Mutating a nanobody against a Tim44/TimA family putative adaptor protein

The target is a bacterial Tim44/TimA family putative adaptor protein, possibly a single domain of it: TFEPEKFLDGSKMAYEMIVMSFADGDRKTLKSLLSREVFDGFVSAIADRESRGEKVQSSFVGINKAEIIGAEMKGNESHVTVRIISELISATLDKDDAVIDGDKEAVVEVKDVWTFARDTKSRDPNWKLVATEAED

The starting nanobody, numbered sequentially rather than by an antibody scheme: QVQLQESGGGLVQAGGSLRLSCVASGRNFSKDTMVWFRQAPGKERKFVAAIKRGRTDYAESVKGRFTISRDNAKNTVHLQMNSLKPEDTAVYYCHSFNERTLAIYWGKGTQVTVSS

Computed backbone of the complex, before any changes:
Amino acid sequence: TFEPEKFLDGSKMAYEMIVMSFADGDRKTLKSLLSREVFDGFVSAIADRESRGEKVQSSFVGINKAEIIGAEMKGNESHVTVRIISELISATLDKDDAVIDGDKEAVVEVKDVWTFARDTKSRDPNWKLVATEAED
Amino acid sequence: QVQLQESGGGLVQAGGSLRLSCVASGRNFSKDTMVWFRQAPGKERKFVAAIKRGRTDYAESVKGRFTISRDNAKNTVHLQMNSLKPEDTAVYYCHSFNERTLAIYWGKGTQVTVSS
Repeated sequence: TFEPEKFLDGSKMAYEMIVMSFADGDRKTLKSLLSREVFDGFVSAIADRESRGEKVQSSFVGINKAEIIGAEMKGNESHVTVRIISELISATLDKDDAVIDGDKEAVVEVKDVWTFARDTKSRDPNWKLVATEAED
Repeated sequence: QVQLQESGGGLVQAGGSLRLSCVASGRNFSKDTMVWFRQAPGKERKFVAAIKRGRTDYAESVKGRFTISRDNAKNTVHLQMNSLKPEDTAVYYCHSFNERTLAIYWGKGTQVTVSS
């Protein structure tokens, strides 16, 4: 049975883990949390960053709001969409440690609309992130 | 609505050329990494080329034959494919990635078939 409050708690933990794992280039953690299509996109971005000698410095400040904004069945999969408003500090550095994107100190608000999915016929209780969209 | 729409695919003989286009709408993609992936029947989706801040990167199998470019004013990315080989046969997907928001968008793909 679906428990919305437990789902939201898990989604907040997953959100932080995914954001920080992307910044760290932690492909192993990302593979366990992401669908294949999302994983391919994240890994492509990480590989590009590494090929240029670039680094991401990120600090997770917190989540201001997380709310379920939709749910649907697609075949045997349950899809739950959450709106997440977070605060992050994030900067991209080039090989010489110069900031080329973002800011090392500025807190920015990030508005995301993420969809998690779970196979309802599977014994695996874990949800995977299947879509990442932004609200700007 | 955010959308990526590919075009320019088709059937071409080996040695020929095709130019793929990806028109993006619904947001400003100028800060995104734009990527072409391809997927041959029964195979995993594979990286082809990327463009970010004017810098380009290519898979080894296409270096020297394919060129990625973007026109930010038209919110469009192109893939010029020259000296095509049968192993280039695949569905080609346009993909965008924003490193700040982690937003990902995929097009529906365009078929490229290279006959020998």

Every structure and every effect on binding described here is a computed prediction, not a measurement.

1. E99M, in the binder's CDR3 loop, is predicted to bind far worse than the starting design, which remains the reference (the best design so far, on which each step builds). Glu99 only grazes target Phe22, Ala45 and Thr92, yet with methionine the model cannot place the nanobody reliably. Such light contacts do not explain so large a loss.

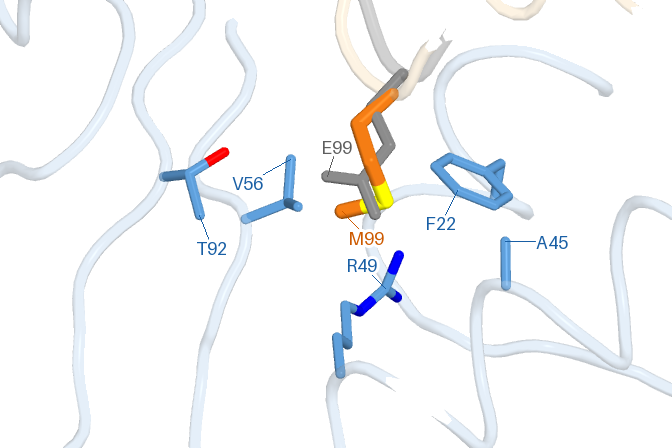
E99M is shown with the old side chain in gray, the new one in orange, and target residues including Phe22, Ala45 and Thr92 in blue. Each close-up shows one of several predicted models, with close polar atoms joined by dashes; the text follows the consensus of the predictions, so the two can differ.

2. With T101G/Y105Q, predicted binding is far weaker, and the pair is dropped. In the reference, Thr101 rests against target Val110 and Ala134, and Tyr105 against target Glu133; the mutant has no dependable binding geometry. Glycine removes a side chain and loosens the backbone, while glutamine gives up a flat aromatic surface. Either could be responsible.

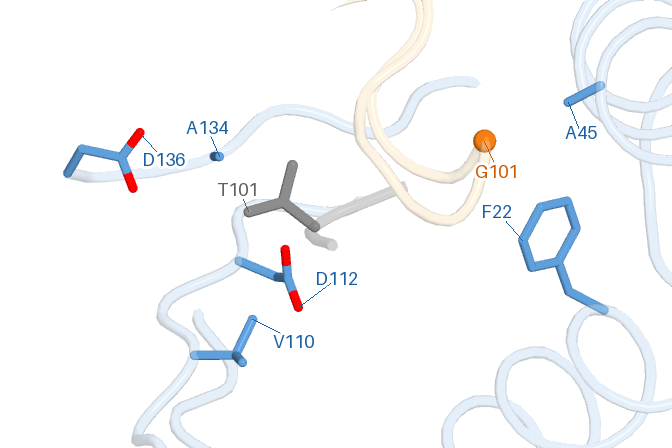
T101G is shown near target Val110, Asp112 and Ala134, with the variant laid onto the reference pose.

3. E99R is far inferior by the score, so Glu99 stays. Its faint contacts with target Phe22, Ala45 and Thr92 again give way to an uncertain complex. Since both a neutral and a positive replacement fare badly, the negative charge or shorter reach of glutamate may matter, perhaps for the shape of the loop.

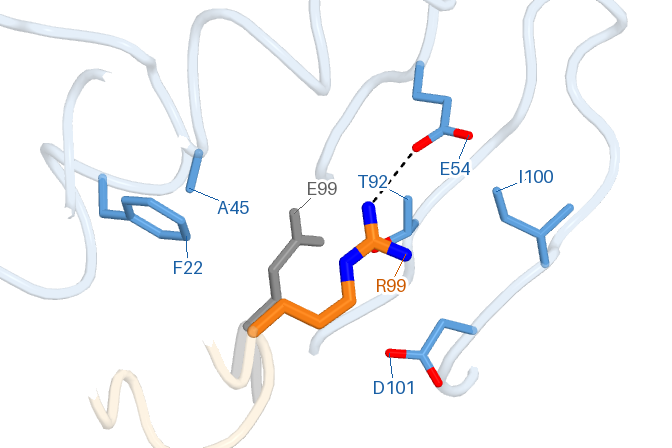
E99R is shown with target Phe22, Ala45, Glu54 and Thr92.

4. F97I/L102Y is less likely to bind, by the model, and is not kept. Phe97 lies against target Phe22, Gly41, Phe42 and Ala45. Leu102 nestles among target Val19, Phe22, Phe42 and Trp114, while its backbone hydrogen-bonds to target Thr132. The mutant's placement is unreliable, but isoleucine may cover less of this hydrophobic patch, and tyrosine may be too large or polar for it.

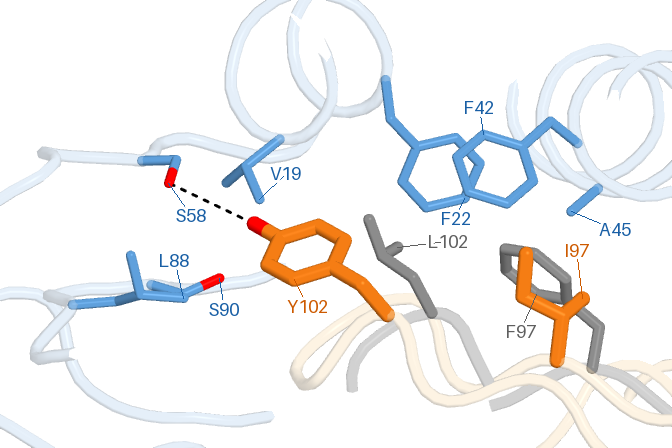
F97I/L102Y is shown among target Val19, Phe22, Phe42 and Ala45.

5. V35T, in CDR1, is predicted to be harmful, and the reference stands. Val35 just brushes target Ser44, and threonine makes no lasting contact. Elsewhere, binder Phe37 loses its packing on target Ser44, and binder Phe97 and Ile104 both lose target Gly41. Threonine has nearly the shape of valine, so its hydroxyl may disturb nonpolar packing that supports those side chains.

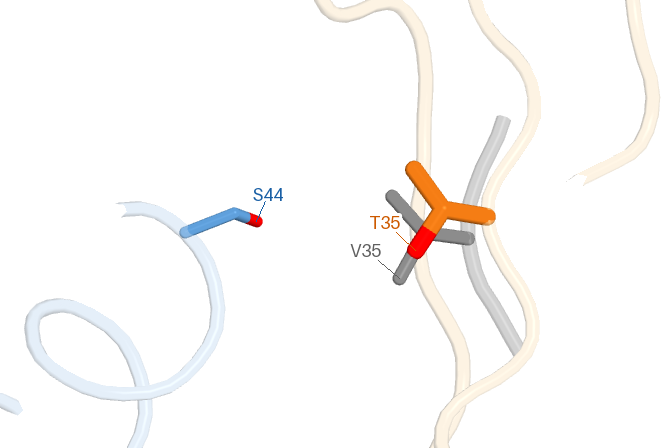
V35T is shown beside target Ser44.

6. I104F/Y105W is predicted to bind far worse and is discarded. Ile104 fits against target Val38, Gly41 and Phe42, with its backbone hydrogen-bonded to target Thr132, and Tyr105 leans on target Glu133. With both enlarged, no convincing complex emerges. The extra bulk might pry the loop away from the target strand, though the two mutations cannot be judged separately.

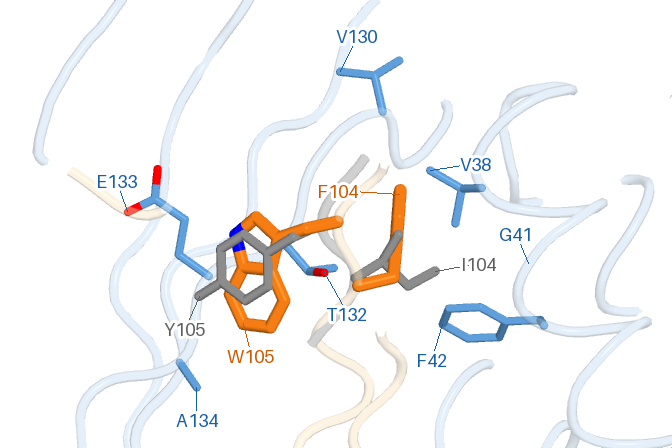
I104F/Y105W is shown with target Val38, Phe42, Thr132 and Glu133.

7. R100L is predicted to bind better and becomes the reference. Arg100 makes only glancing contact with target Val110 and Asp136, whereas leucine packs against target Val108 and Val110. Binder Trp106 also gains a hydrogen bond and packing with target Glu37. The likely reason for the improvement is that two valines on a strand offer a nonpolar surface, better matched by leucine than by a long, charged side chain.

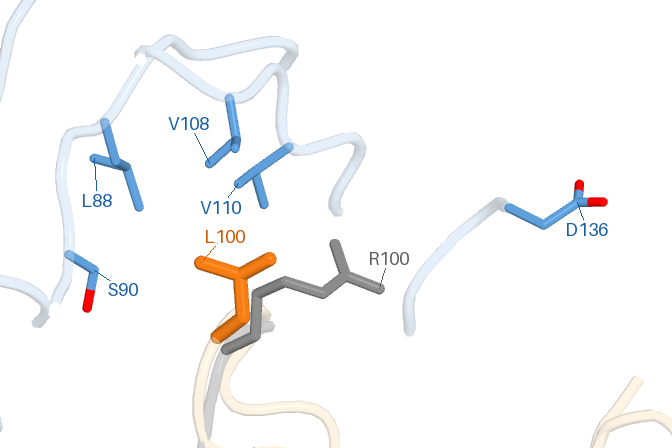
R100L is shown with target Val108, Val110 and Asp136.

8. A103L makes predicted binding far weaker than that of the new reference, so alanine is retained. Ala103 sits against target Glu133, between two binder residues whose backbones bond to target Thr132. The model finds no trustworthy arrangement for the leucine variant, which suggests there is little room where the chains run so close.

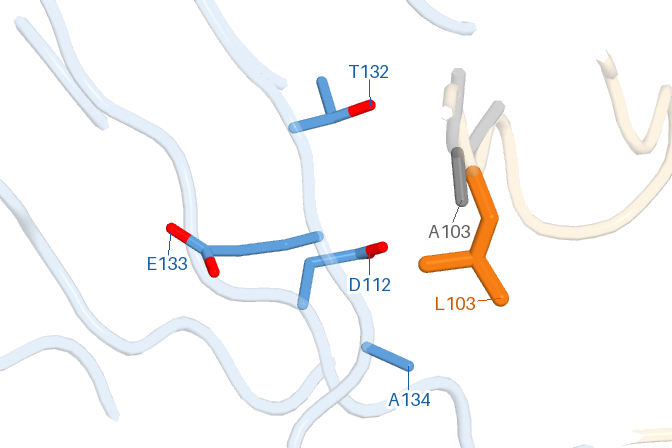
A103L is shown next to target Thr132, Glu133 and Ala134.

9. T101K/L102R is far less likely to bind, by the model, and is set aside. Thr101 normally meets target Val110 and Ala134, and Leu102 occupies the cluster of target Val19, Phe22, Phe42 and Trp114. How the mutant would sit is unclear. Burying arginine among those residues should be costly, because its charge must shed water, but the lysine may contribute too.

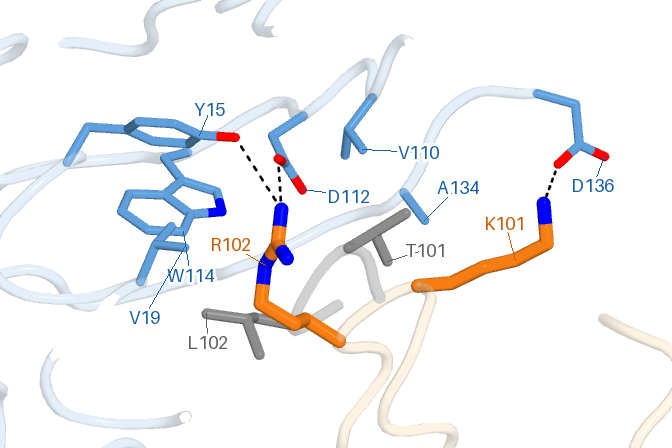
T101K/L102R is shown with target Val19, Val110, Asp112 and Trp114.

10. K52R, in CDR2, is predicted to be harmless but no real help, and lysine stays. Binder Lys52 lies near the similarly charged target Arg52, while the replacement has no consistent target contact. Binder Trp106 also stops packing on target Glu37. A charge-preserving swap at a loosely engaged position plausibly changes little.

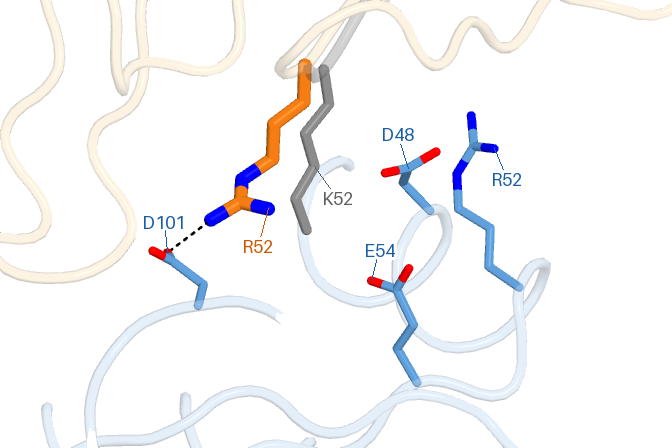
Binder K52R is shown with target Asp48, Arg52, Glu54 and Asp101.

11. A103S is inferior by the score and is not carried forward. Serine packs against target Glu133 just as alanine does, so the contacts offer no explanation. Taken with step 8, the result suggests a position that prefers a side chain both small and nonpolar.

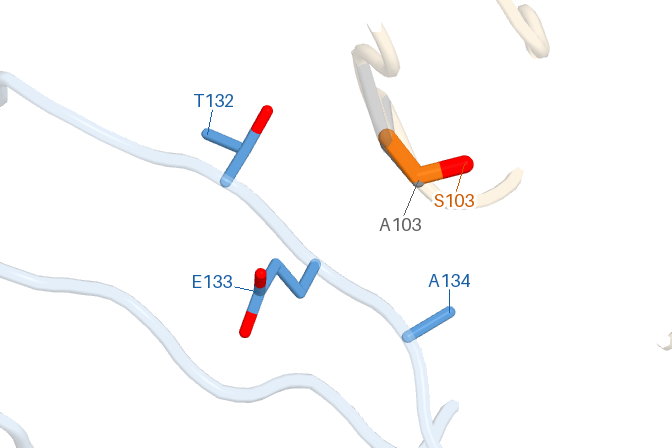
A103S is shown alongside target Thr132, Glu133 and Ala134.

12. R55G is predicted to bind worse, leaving the reference unchanged. Binder Arg55 forms a salt bridge with target Glu54 and packs against target Arg52 despite their shared charge. Glycine keeps only a trace of the latter contact, and a new salt bridge from binder Lys52 to target Asp48 does not make up the difference. The arginine's interactions appear to be worth more than the repulsion costs.

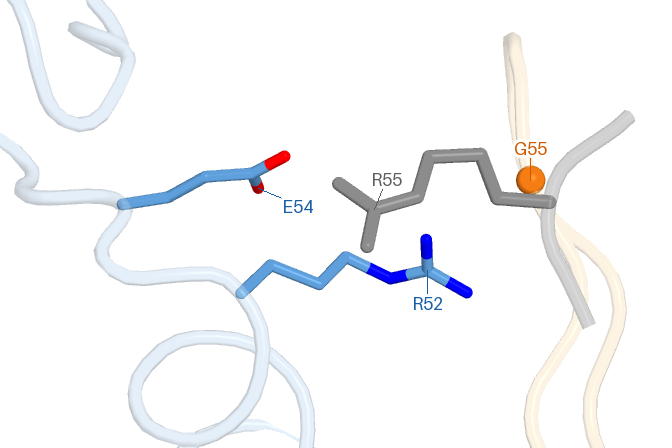
R55G is shown with target Arg52 and Glu54.

13. With F97V/L102I, predicted binding is far weaker, and neither mutation is kept. Phe97 and Leu102 jointly cover target Phe22 and Phe42, whereas the mutant cannot be positioned with confidence. Both replacements are hydrophobic, but valine is much smaller than phenylalanine, and isoleucine branches closer to the backbone than leucine. Together with step 4, this suggests that the patch selects for shape as well as hydrophobicity.

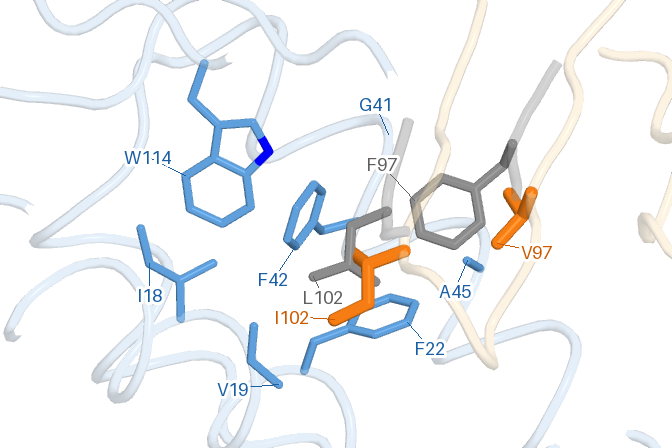
F97V/L102I is shown among target Val19, Phe22, Phe42 and Trp114.

14. R53D is superior by the score and joins R100L in the reference. Arg53 forms a salt bridge with target Asp101, while aspartate has no persistent target contact, and binder Trp106 loses its hydrogen bond to target Glu37. These losses do not explain the gain. They do show that a modelled salt bridge is no guarantee that a residue is the best choice for its position.

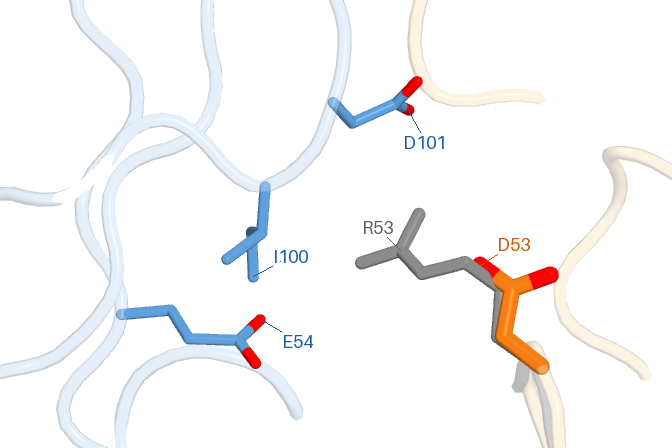
R53D is shown with target Glu54, Ile100 and Asp101.

15. T33Y/I104Q is predicted to be helpful, and both mutations enter the reference. Thr33, in CDR1, has no stable contact, but tyrosine reaches the target helix, packing on Ala45 and Asp48 and hydrogen-bonding to Asp48 and Arg52. Gln104 gives up isoleucine's packing on target Gly41 and Phe42, still touches target Val38, and adds a hydrogen bond to that residue's backbone. The backbone bonds to target Thr132 survive. Both new side chains combine packing with a polar tip that finds a partner, so either or both may account for the gain.

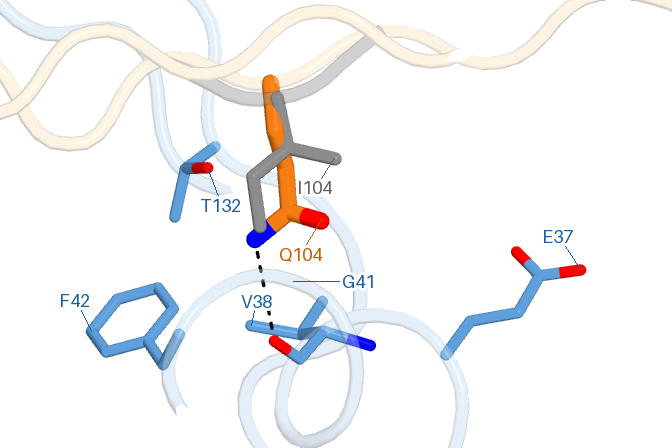
I104Q is shown with target Val38, Gly41, Phe42 and Thr132.

16. T101I is less likely to bind, by the model, so threonine stays. Isoleucine keeps the contact with target Val110 but loses target Ala134, and its neighbours rearrange. Binder Leu100 moves from target Val108 and Val110 to Ser90 and Ala91, binder Leu102 loses target Trp114, and binder Glu99 gains a hydrogen bond to target Thr92. The larger side chain seems to shift the loop out of a better fit.

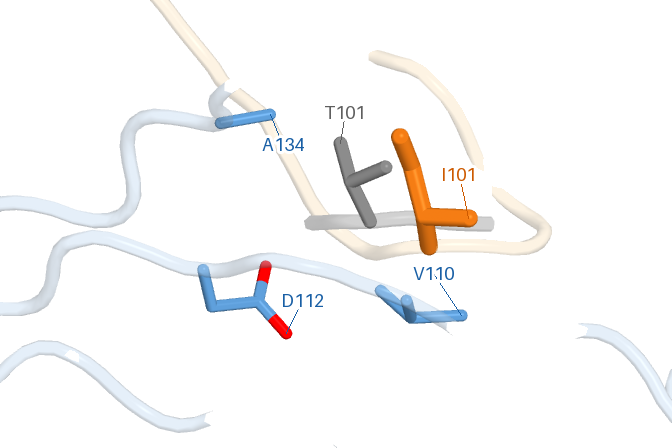
T101I is shown with target Val110, Asp112 and Ala134.

17. D57L, in CDR2, leaves predicted binding about the same and is not adopted. Asp57 sits near the similarly charged target Asp48, whereas leucine packs against that residue, and binder Phe47 gains contact with target Ser44. The changes look favorable yet bring no clear benefit, perhaps because water already screens the repulsion.

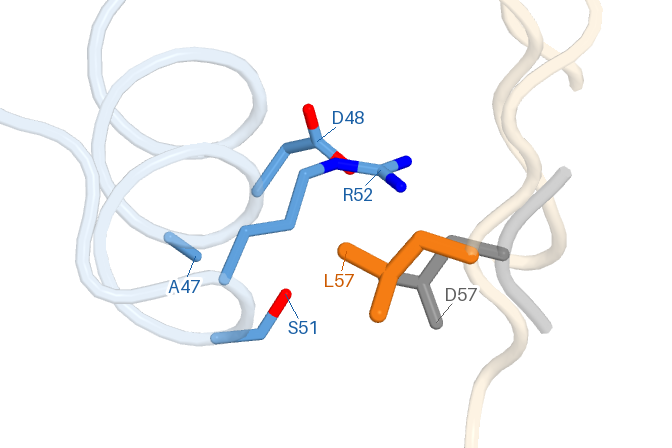
D57L is shown with target Ala47, Asp48, Ser51 and Arg52.

The best design overall is the reference from step 15, which carries T33Y/R53D/R100L/I104Q. It is predicted to bind far better than the starting nanobody, and its interface is modelled with confidence.

Its sequence: QVQLQESGGGLVQAGGSLRLSCVASGRNFSKDYMVWFRQAPGKERKFVAAIKDGRTDYAESVKGRFTISRDNAKNTVHLQMNSLKPEDTAVYYCHSFNELTLAQYWGKGTQVTVSS

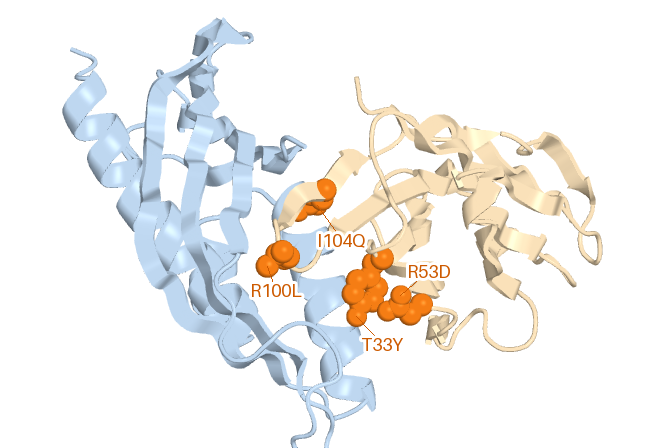
The whole final complex is shown with the target in pale blue, the binder in pale orange, and the side chains that differ from the start as orange spheres.

The predictions favor a binder whose CDR3 closely fits the target's hydrophobic surface. Binder Phe97 and Leu102 cover the patch around target Phe22 and Phe42, and every paired mutation involving them weakens predicted binding. Leucine is preferred over arginine at binder position 100, facing target Val108 and Val110. Compact residues suit positions 101 and 103, namely threonine and alanine, beside the backbone hydrogen bonds from binder positions 102 and 104 to target Thr132.

Around that core, the model favors polar groups with partners. Binder Tyr33 and Gln104, tested only together, hydrogen-bond to the target's helical face, while binder Arg55 pairs with target Glu54. The nanobody's framework adds salt bridges, untested by mutation, from Glu44 to target Arg36 and from Arg45 to target Glu37. Binder Val35, Asp53 and Glu99 are preferred over the alternatives tried, despite little or no direct contact.

The predictions argue against added bulk at binder positions 101 and 103, a hydroxyl at 35 or 103, and removal of the side chain at 55. On the less certain evidence of paired mutations, they also discourage reshaping the Phe97 and Leu102 pair, placing positive charges at 101 and 102, and putting larger aromatics at 104 and 105.